The target is AlpA, a putative DNA-binding transcriptional regulator from Afipia: MSSEPKPIYKMLRLKQVVEMTGLPPASIYSEMARGAFPSNVALSANRVAWVEAEVQAWLHPRIEASKKSETSNPRGCRRPKAAADGARPARVPRHIKSTRADGRRSART

The starting design is a 90-residue helical minibinder: SLRRLRRVAIKLYEIFRASGSREEVFRRLDELAMEDEFAFYLMSSAFNPRVRPEDEEGRRFARYLKAFMEAVDNGDWDGAERAVRKMLAQ

Structure prediction before any mutation:
Amino acid sequence: MSSEPKPIYKMLRLKQVVEMTGLPPASIYSEMARGAFPSNVALSANRVAWVEAEVQAWLHPRIEASKKSETSNPRGCRRPKAAADGARPARVPRHIKSTRADGRRSART
Amino acid sequence: SLRRLRRVAIKLYEIFRASGSREEVFRRLDELAMEDEFAFYLMSSAFNPRVRPEDEEGRRFARYLKAFMEAVDNGDWDGAERAVRKMLAQ
Repeated sequence: MSSEPKPIYKMLRLKQVVEMTGLPPASIYSEMARGAFPSNVALSANRVAWVEAEVQAWLHPRIEASKKSETSNPRGCRRPKAAADGARPARVPRHIKSTRADGRRSART
Repeated sequence: SLRRLRRVAIKLYEIFRASGSREEVFRRLDELAMEDEFAFYLMSSAFNPRVRPEDEEGRRFARYLKAFMEAVDNGDWDGAERAVRKMLAQ
């Protein structure tokens, strides 16, 4: 055991981060832009990845918060899936020109 | 490198033209990111200052790509179209 960080980091590619977090790439980019998700790093001129430890550190507090709100199996679900589970009413129309507030979450530049 | 940028711009333009909603654009951008490492690199450079293209063309492209993605995210479709057309014009 040493007090210095090990020189070996596990690097995660986009697909692995999506699998670990359940976030689609668009959400990952949005959260990175807000400073709310770990930034990826350049491995080479055409390749980027995330440090696994950073992604885990992002996940840990969220898992802990979920434990506080979920004491057992959510079978008796307080909220029907339509609300919070990505089953929000699907936006279907092609209101490309008029849609402004509808298509945004707390996304940021 | 200019040739590769142009290829990504064409893919982005096609995504913009083919999509009818913010969610559909980002879904197709997600697919592009998974399939094209150079496109993914450029998307990363748009939002991560630790990923910076070495040449001016790449840096300019990343600025327009950031503007494109932000405009789509905010529902600013005119801004999104302007940004993608600037990427094509390179």

Binder helix 2 initially rests against target L14, K15, V18, P25 and A26. Helix 3 covers target Y29, V48 and W50 and makes polar contacts with target R13, N40 and R47. All structures and binding effects described here are computed, not measured.

## Variant 1

In R4->K + R22->K, binder R4 only grazes target N46, and R22 has no lasting contact. Predicted binding is on par with that of the starting design, which remains the parent sequence. Both lysines preserve the charge, and neither finds a new partner.

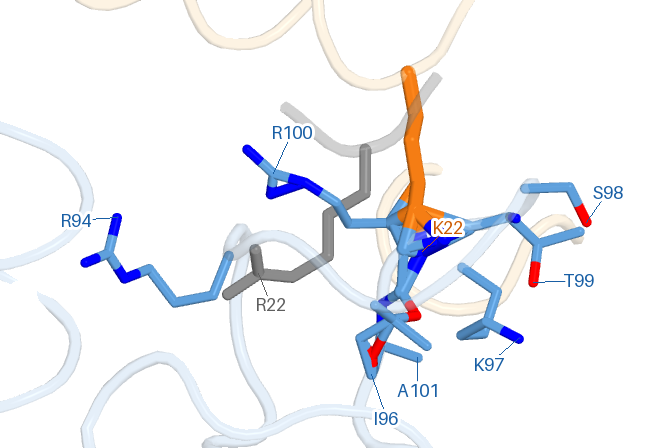
R22->K with target R94 and I96 to A101, showing the old side chain in gray, the new in orange and target residues in blue. These views use one predicted model apiece and draw its polar contacts as dashes; only those that persist from model to model count as bonds in the text.

## Variant 2

F38->Y + S44->N alters helix 3, where F38 leans on target N46 and S44 contacts target N40 and V48. Computed binding is flat. Binder Y38 keeps the packing, and N44 retains a hydrogen bond to target N40 but leaves V48. Neither substitution is kept.

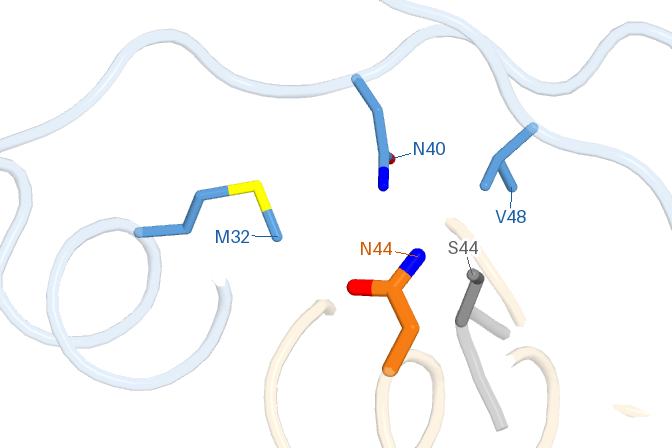
S44->N with target M32, N40 and V48.

## Variant 3

F40->D replaces a helix 3 ring that lies against target L14, Y29, V48 and W50. In its presence, predicted binding appears greatly enhanced, and this becomes the parent sequence. The binder docks differently: D40 forms a salt bridge with target R13, touches target N46 and R47, and hydrogen-bonds to the backbone of target V48. Despite the hydrophobic neighbours, a small acid probably suits this arginine-bordered patch better than a bulky ring.

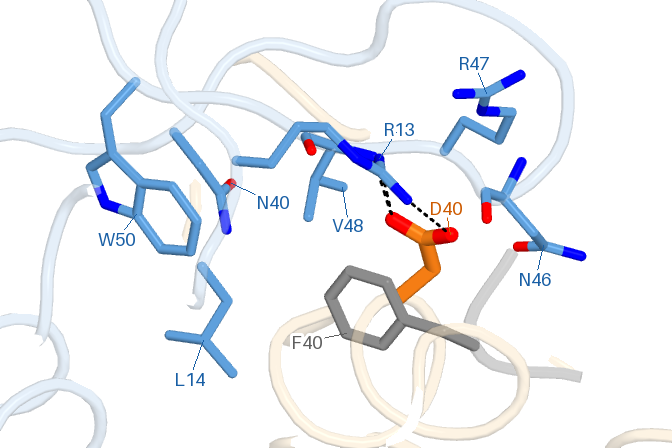
F40->D with target R13, L14, N46, R47, V48 and W50.

## Variant 4

In D30->W + L42->M, binder D30 rests on target P25 and hydrogen-bonds to the A26 backbone, while binder L42 brushes target Y29. The variant underperforms the parent sequence in the prediction and is dropped. W30 covers target P25, A26 and Y29, but the hydrogen bond disappears, as does packing by binder F26, A33 and L65. Tryptophan may disturb the seating of helix 2, although its effect is not isolated.

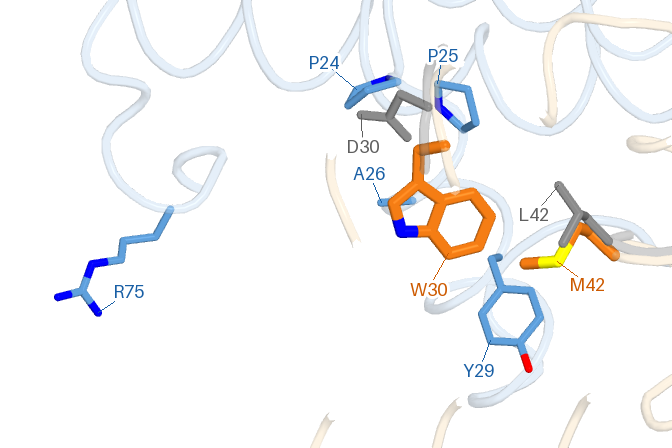
D30->W + L42->M with target P24, P25, A26 and Y29.

## Variant 5

E24->R reverses a charge on helix 2, at a position with no regular target partner. When it is introduced, predicted affinity holds. The arginine also stays out of the interface and is not retained.

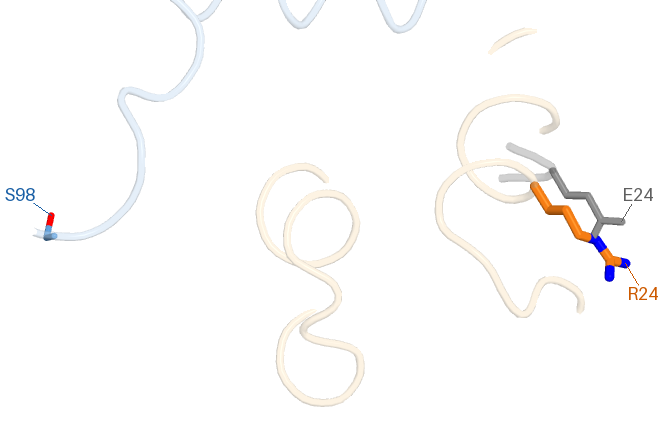
E24->R with target S98.

## Variant 6

S19->Q + F47->G changes a noncontacting loop serine and a helix 3 ring that sits on target Y29, M32 and A33. As modelled, this looks like a large step backward, and it is discarded. Neither new residue engages the target. Lost aromatic packing and glycine's poor helix propensity are likely causes, though Q19 may contribute.

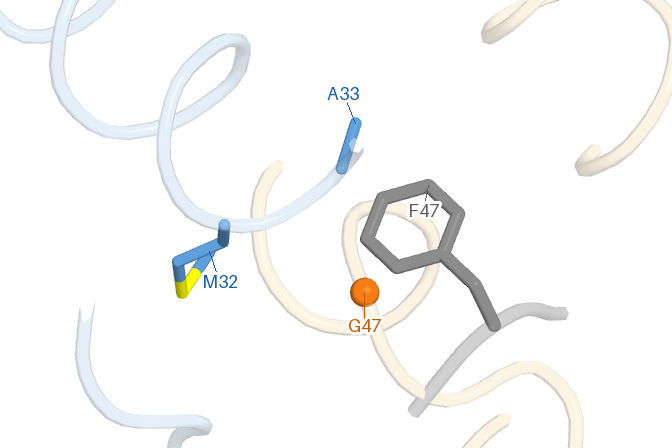
F47->G with target M32 and A33, the old binder superimposed on the new pose.

## Variant 7

A62->R enlarges a helix 4 residue that just reaches target Y29. This variant's computed binding matches that of the parent sequence, which stands. The arginine makes no persistent target contact, so its length apparently goes unused.

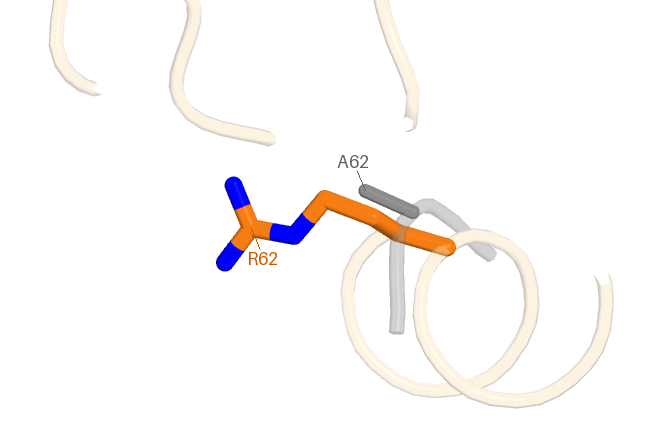
A62->R, with no target residue near enough to show.

## Variant 8

A39->R changes a helix 3 alanine nestled against target L14. Predicted binding is sharply down, and alanine stays. No reliable pose emerges, but a long cation plausibly fits poorly beside that leucine and the positive target R13.

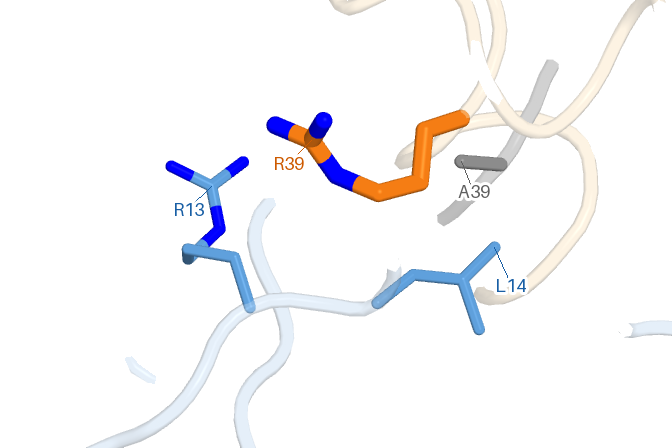
A39->R with target R13 and L14.

## Variant 9

M43->W + F47->Y alters two helix 3 residues. M43 touches target L14, I28, Y29 and W50, with a backbone hydrogen bond to target N40, and F47 covers target Y29, M32 and A33. With both substitutions present, modelled binding appears greatly diminished, so the pair is dropped. The complex is too uncertain to assign contacts. Crowding around target Y29 is possible, from either side chain or both.

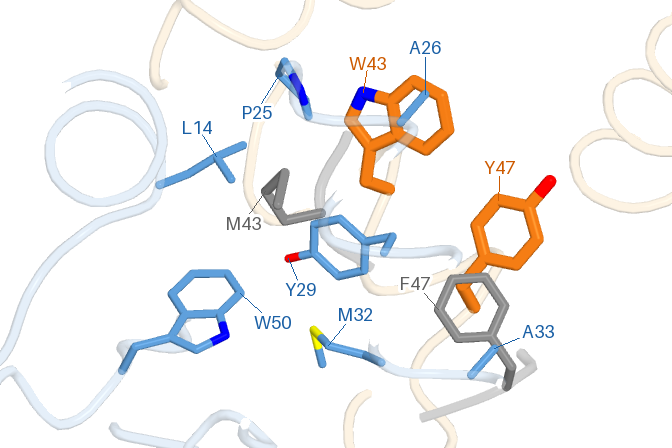
M43->W + F47->Y with target L14, Y29, M32, A33 and W50.

## Variant 10

In R22->K + D73->E, binder R22 skims target P80, and D73 has no stable partner. The binder bearing them is predicted to perform like the parent sequence, which is retained. Both charges are conserved, and neither new side chain settles on the target.

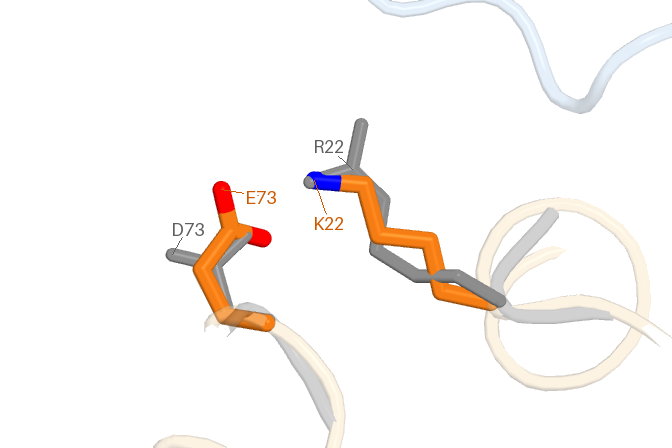
R22->K + D73->E, the old binder superimposed on the new pose, with no target residue in range.

## Variant 11

F26->T + E81->Q replaces a helix 2 ring resting on target A26 and a helix 5 acid with no steady partner. When these go in, expected affinity falls, and neither is kept. T26 scarcely reaches target A26, Q81 makes no lasting contact, and binder R50 leaves target V41. Threonine may be too short, although the lost negative charge could also matter.

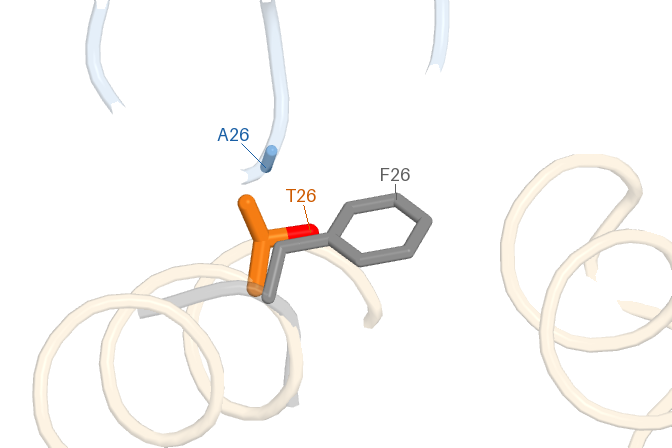
F26->T with target A26, the old binder superimposed on the new pose.

## Variant 12

In R17->E + E57->D, binder R17 on helix 1 lies near the similarly charged target R94, while E57 on helix 4 lacks a target partner. In the prediction this looks like an improvement, and both join the parent sequence. Neither new residue holds a direct contact. However, binder G20 and R22 gain backbone-to-backbone hydrogen bonds with target R88 and G86, respectively, and binder W77 meets target R88. Removing repulsion may let the target's arginine-rich tail approach, though the two substitutions are not tested separately.

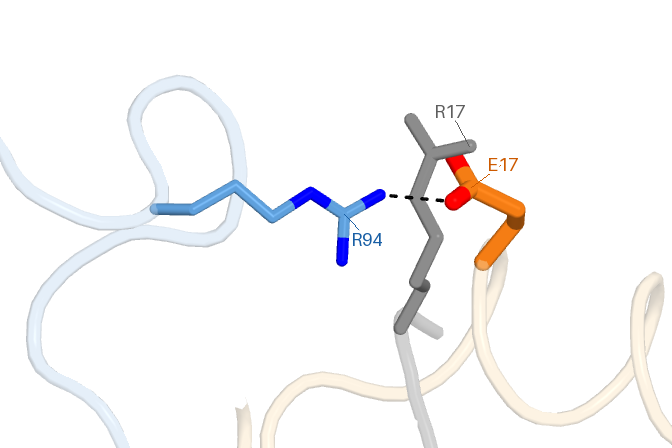
R17->E with target R94.

## Variant 13

F38->D replaces a helix 3 ring that no longer touches the target consistently. Its predicted binding is stronger than that of the parent sequence, and it is carried forward. D38 hydrogen-bonds to target N46. As the pose adjusts, binder A33 meets target Y29, and binder D40 trades packing against target N46 and R47 for contact with L14 and a hydrogen bond to Y29. A short hydrogen-bond acceptor seems more useful here than a ring, consistent with the flat result for the earlier pair containing Y38.

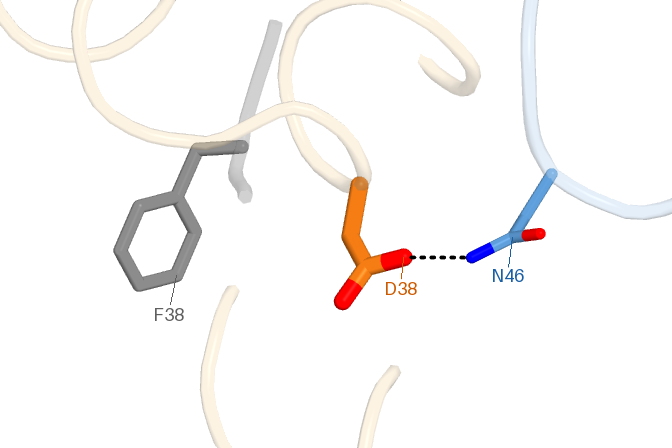
F38->D with target N46.

## Variant 14

In M43->V + S44->V, binder M43 lies on target Y29, and S44 hydrogen-bonds to target N40 while touching V48. Computed binding is far down, and the parent sequence stands. No dependable pose is found. Valine lacks methionine's reach and serine's hydroxyl, and adjacent beta-branched residues can destabilize a helix; any of these could contribute.

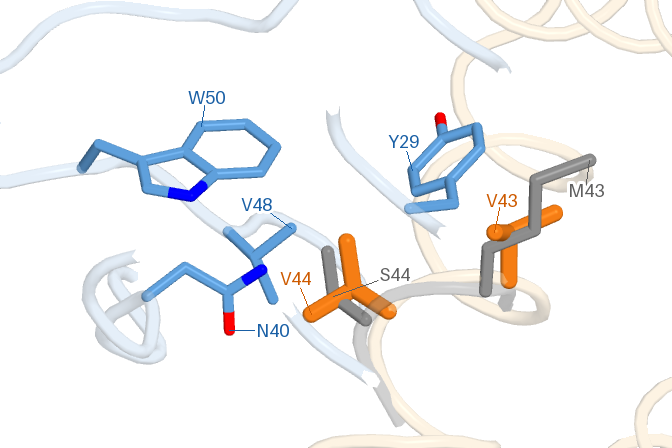
M43->V + S44->V with target Y29, N40, V48 and W50.

## Variant 15

F16->Y adds a hydroxyl to a helix 1 residue that holds target R88 through packing and a backbone hydrogen bond. In its presence, predicted binding appears unaffected, so F16 stays. Tyrosine keeps those interactions and adds hydrogen bonds to target R88 and R91. The contacts do not explain why no gain follows.

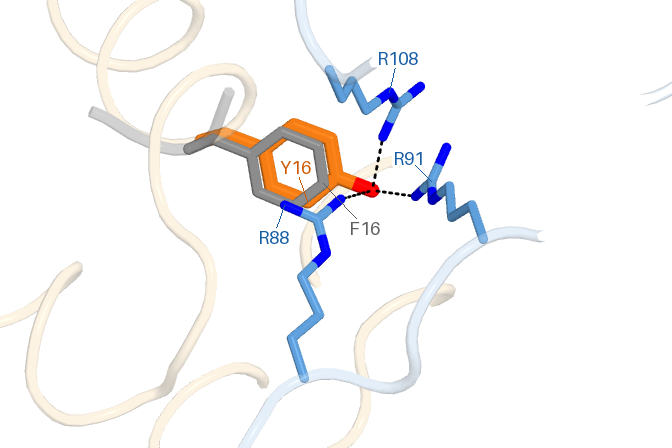
F16->Y with target R88, R91 and R108.

## Variant 16

In L42->Y + V51->I, binder L42 currently has no steady partner, and V51, in the loop after helix 3, touches target V48. The variant outperforms the parent sequence in the prediction, and both substitutions are kept. Y42 only brushes target N46, whereas I51 spans target V41, A42 and V48. Broader hydrophobic coverage of these strands is a plausible reason, but a contribution from Y42 cannot be excluded.

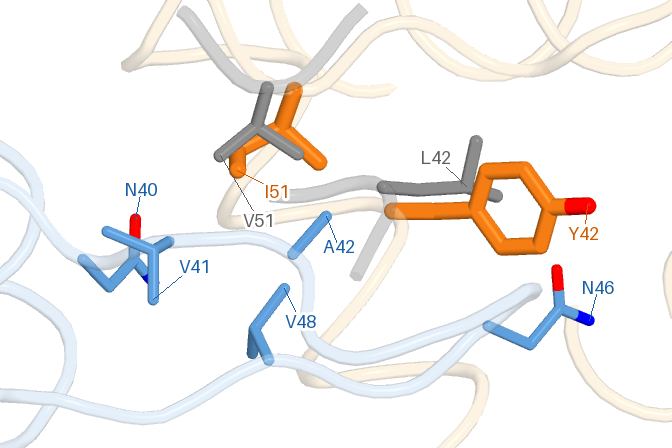
L42->Y + V51->I with target V41, A42, N46 and V48.

## The resulting design

The best design carries R17->E + F38->D + F40->D + L42->Y + V51->I + E57->D. Its interface is confidently modelled, and it is predicted to bind far better than the starting design.

Its sequence is: SLRRLRRVAIKLYEIFEASGSREEVFRRLDELAMEDEDADYYMSSAFNPRIRPEDEDGRRFARYLKAFMEAVDNGDWDGAERAVRKMLAQ

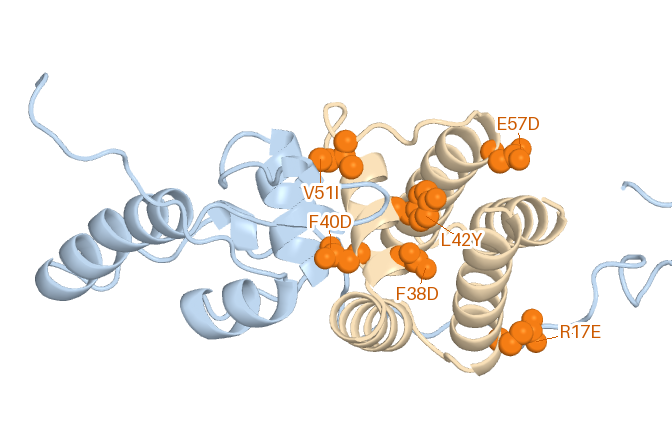
The final complex, with the target in pale blue, the binder in pale orange and side chains that differ from the start as orange spheres.

The predictions favor a binder centred on helix 3, with acids facing the target's basic and polar edge. Binder E37 pairs with target R13 and R47, and aspartate is preferred to phenylalanine at 38 and especially at 40. Beside these, they favor a small residue at 39, methionine at 43 and phenylalanine at 47 against target Y29, and hydrogen bonding from 44 and 48 to target N40. Isoleucine at 51, tested only alongside Y42, appears to suit the target's strands.

On helix 2, F26, D30 and M34 supply ring packing, a hydrogen bond and hydrophobic contact around target P25 and A26. The target's basic tail appears to prefer an acidic neighbour: in the final model, binder E17 and E81 pair with target R91, while F16 and W77 lie against target R88.

The predictions argue against arginine at binder position 39. With less certainty, because the evidence comes from paired substitutions, they also discourage a positive charge at 17, removing the rings at 26 or 47, tryptophan at 30 or 43, and valines at 43 and 44.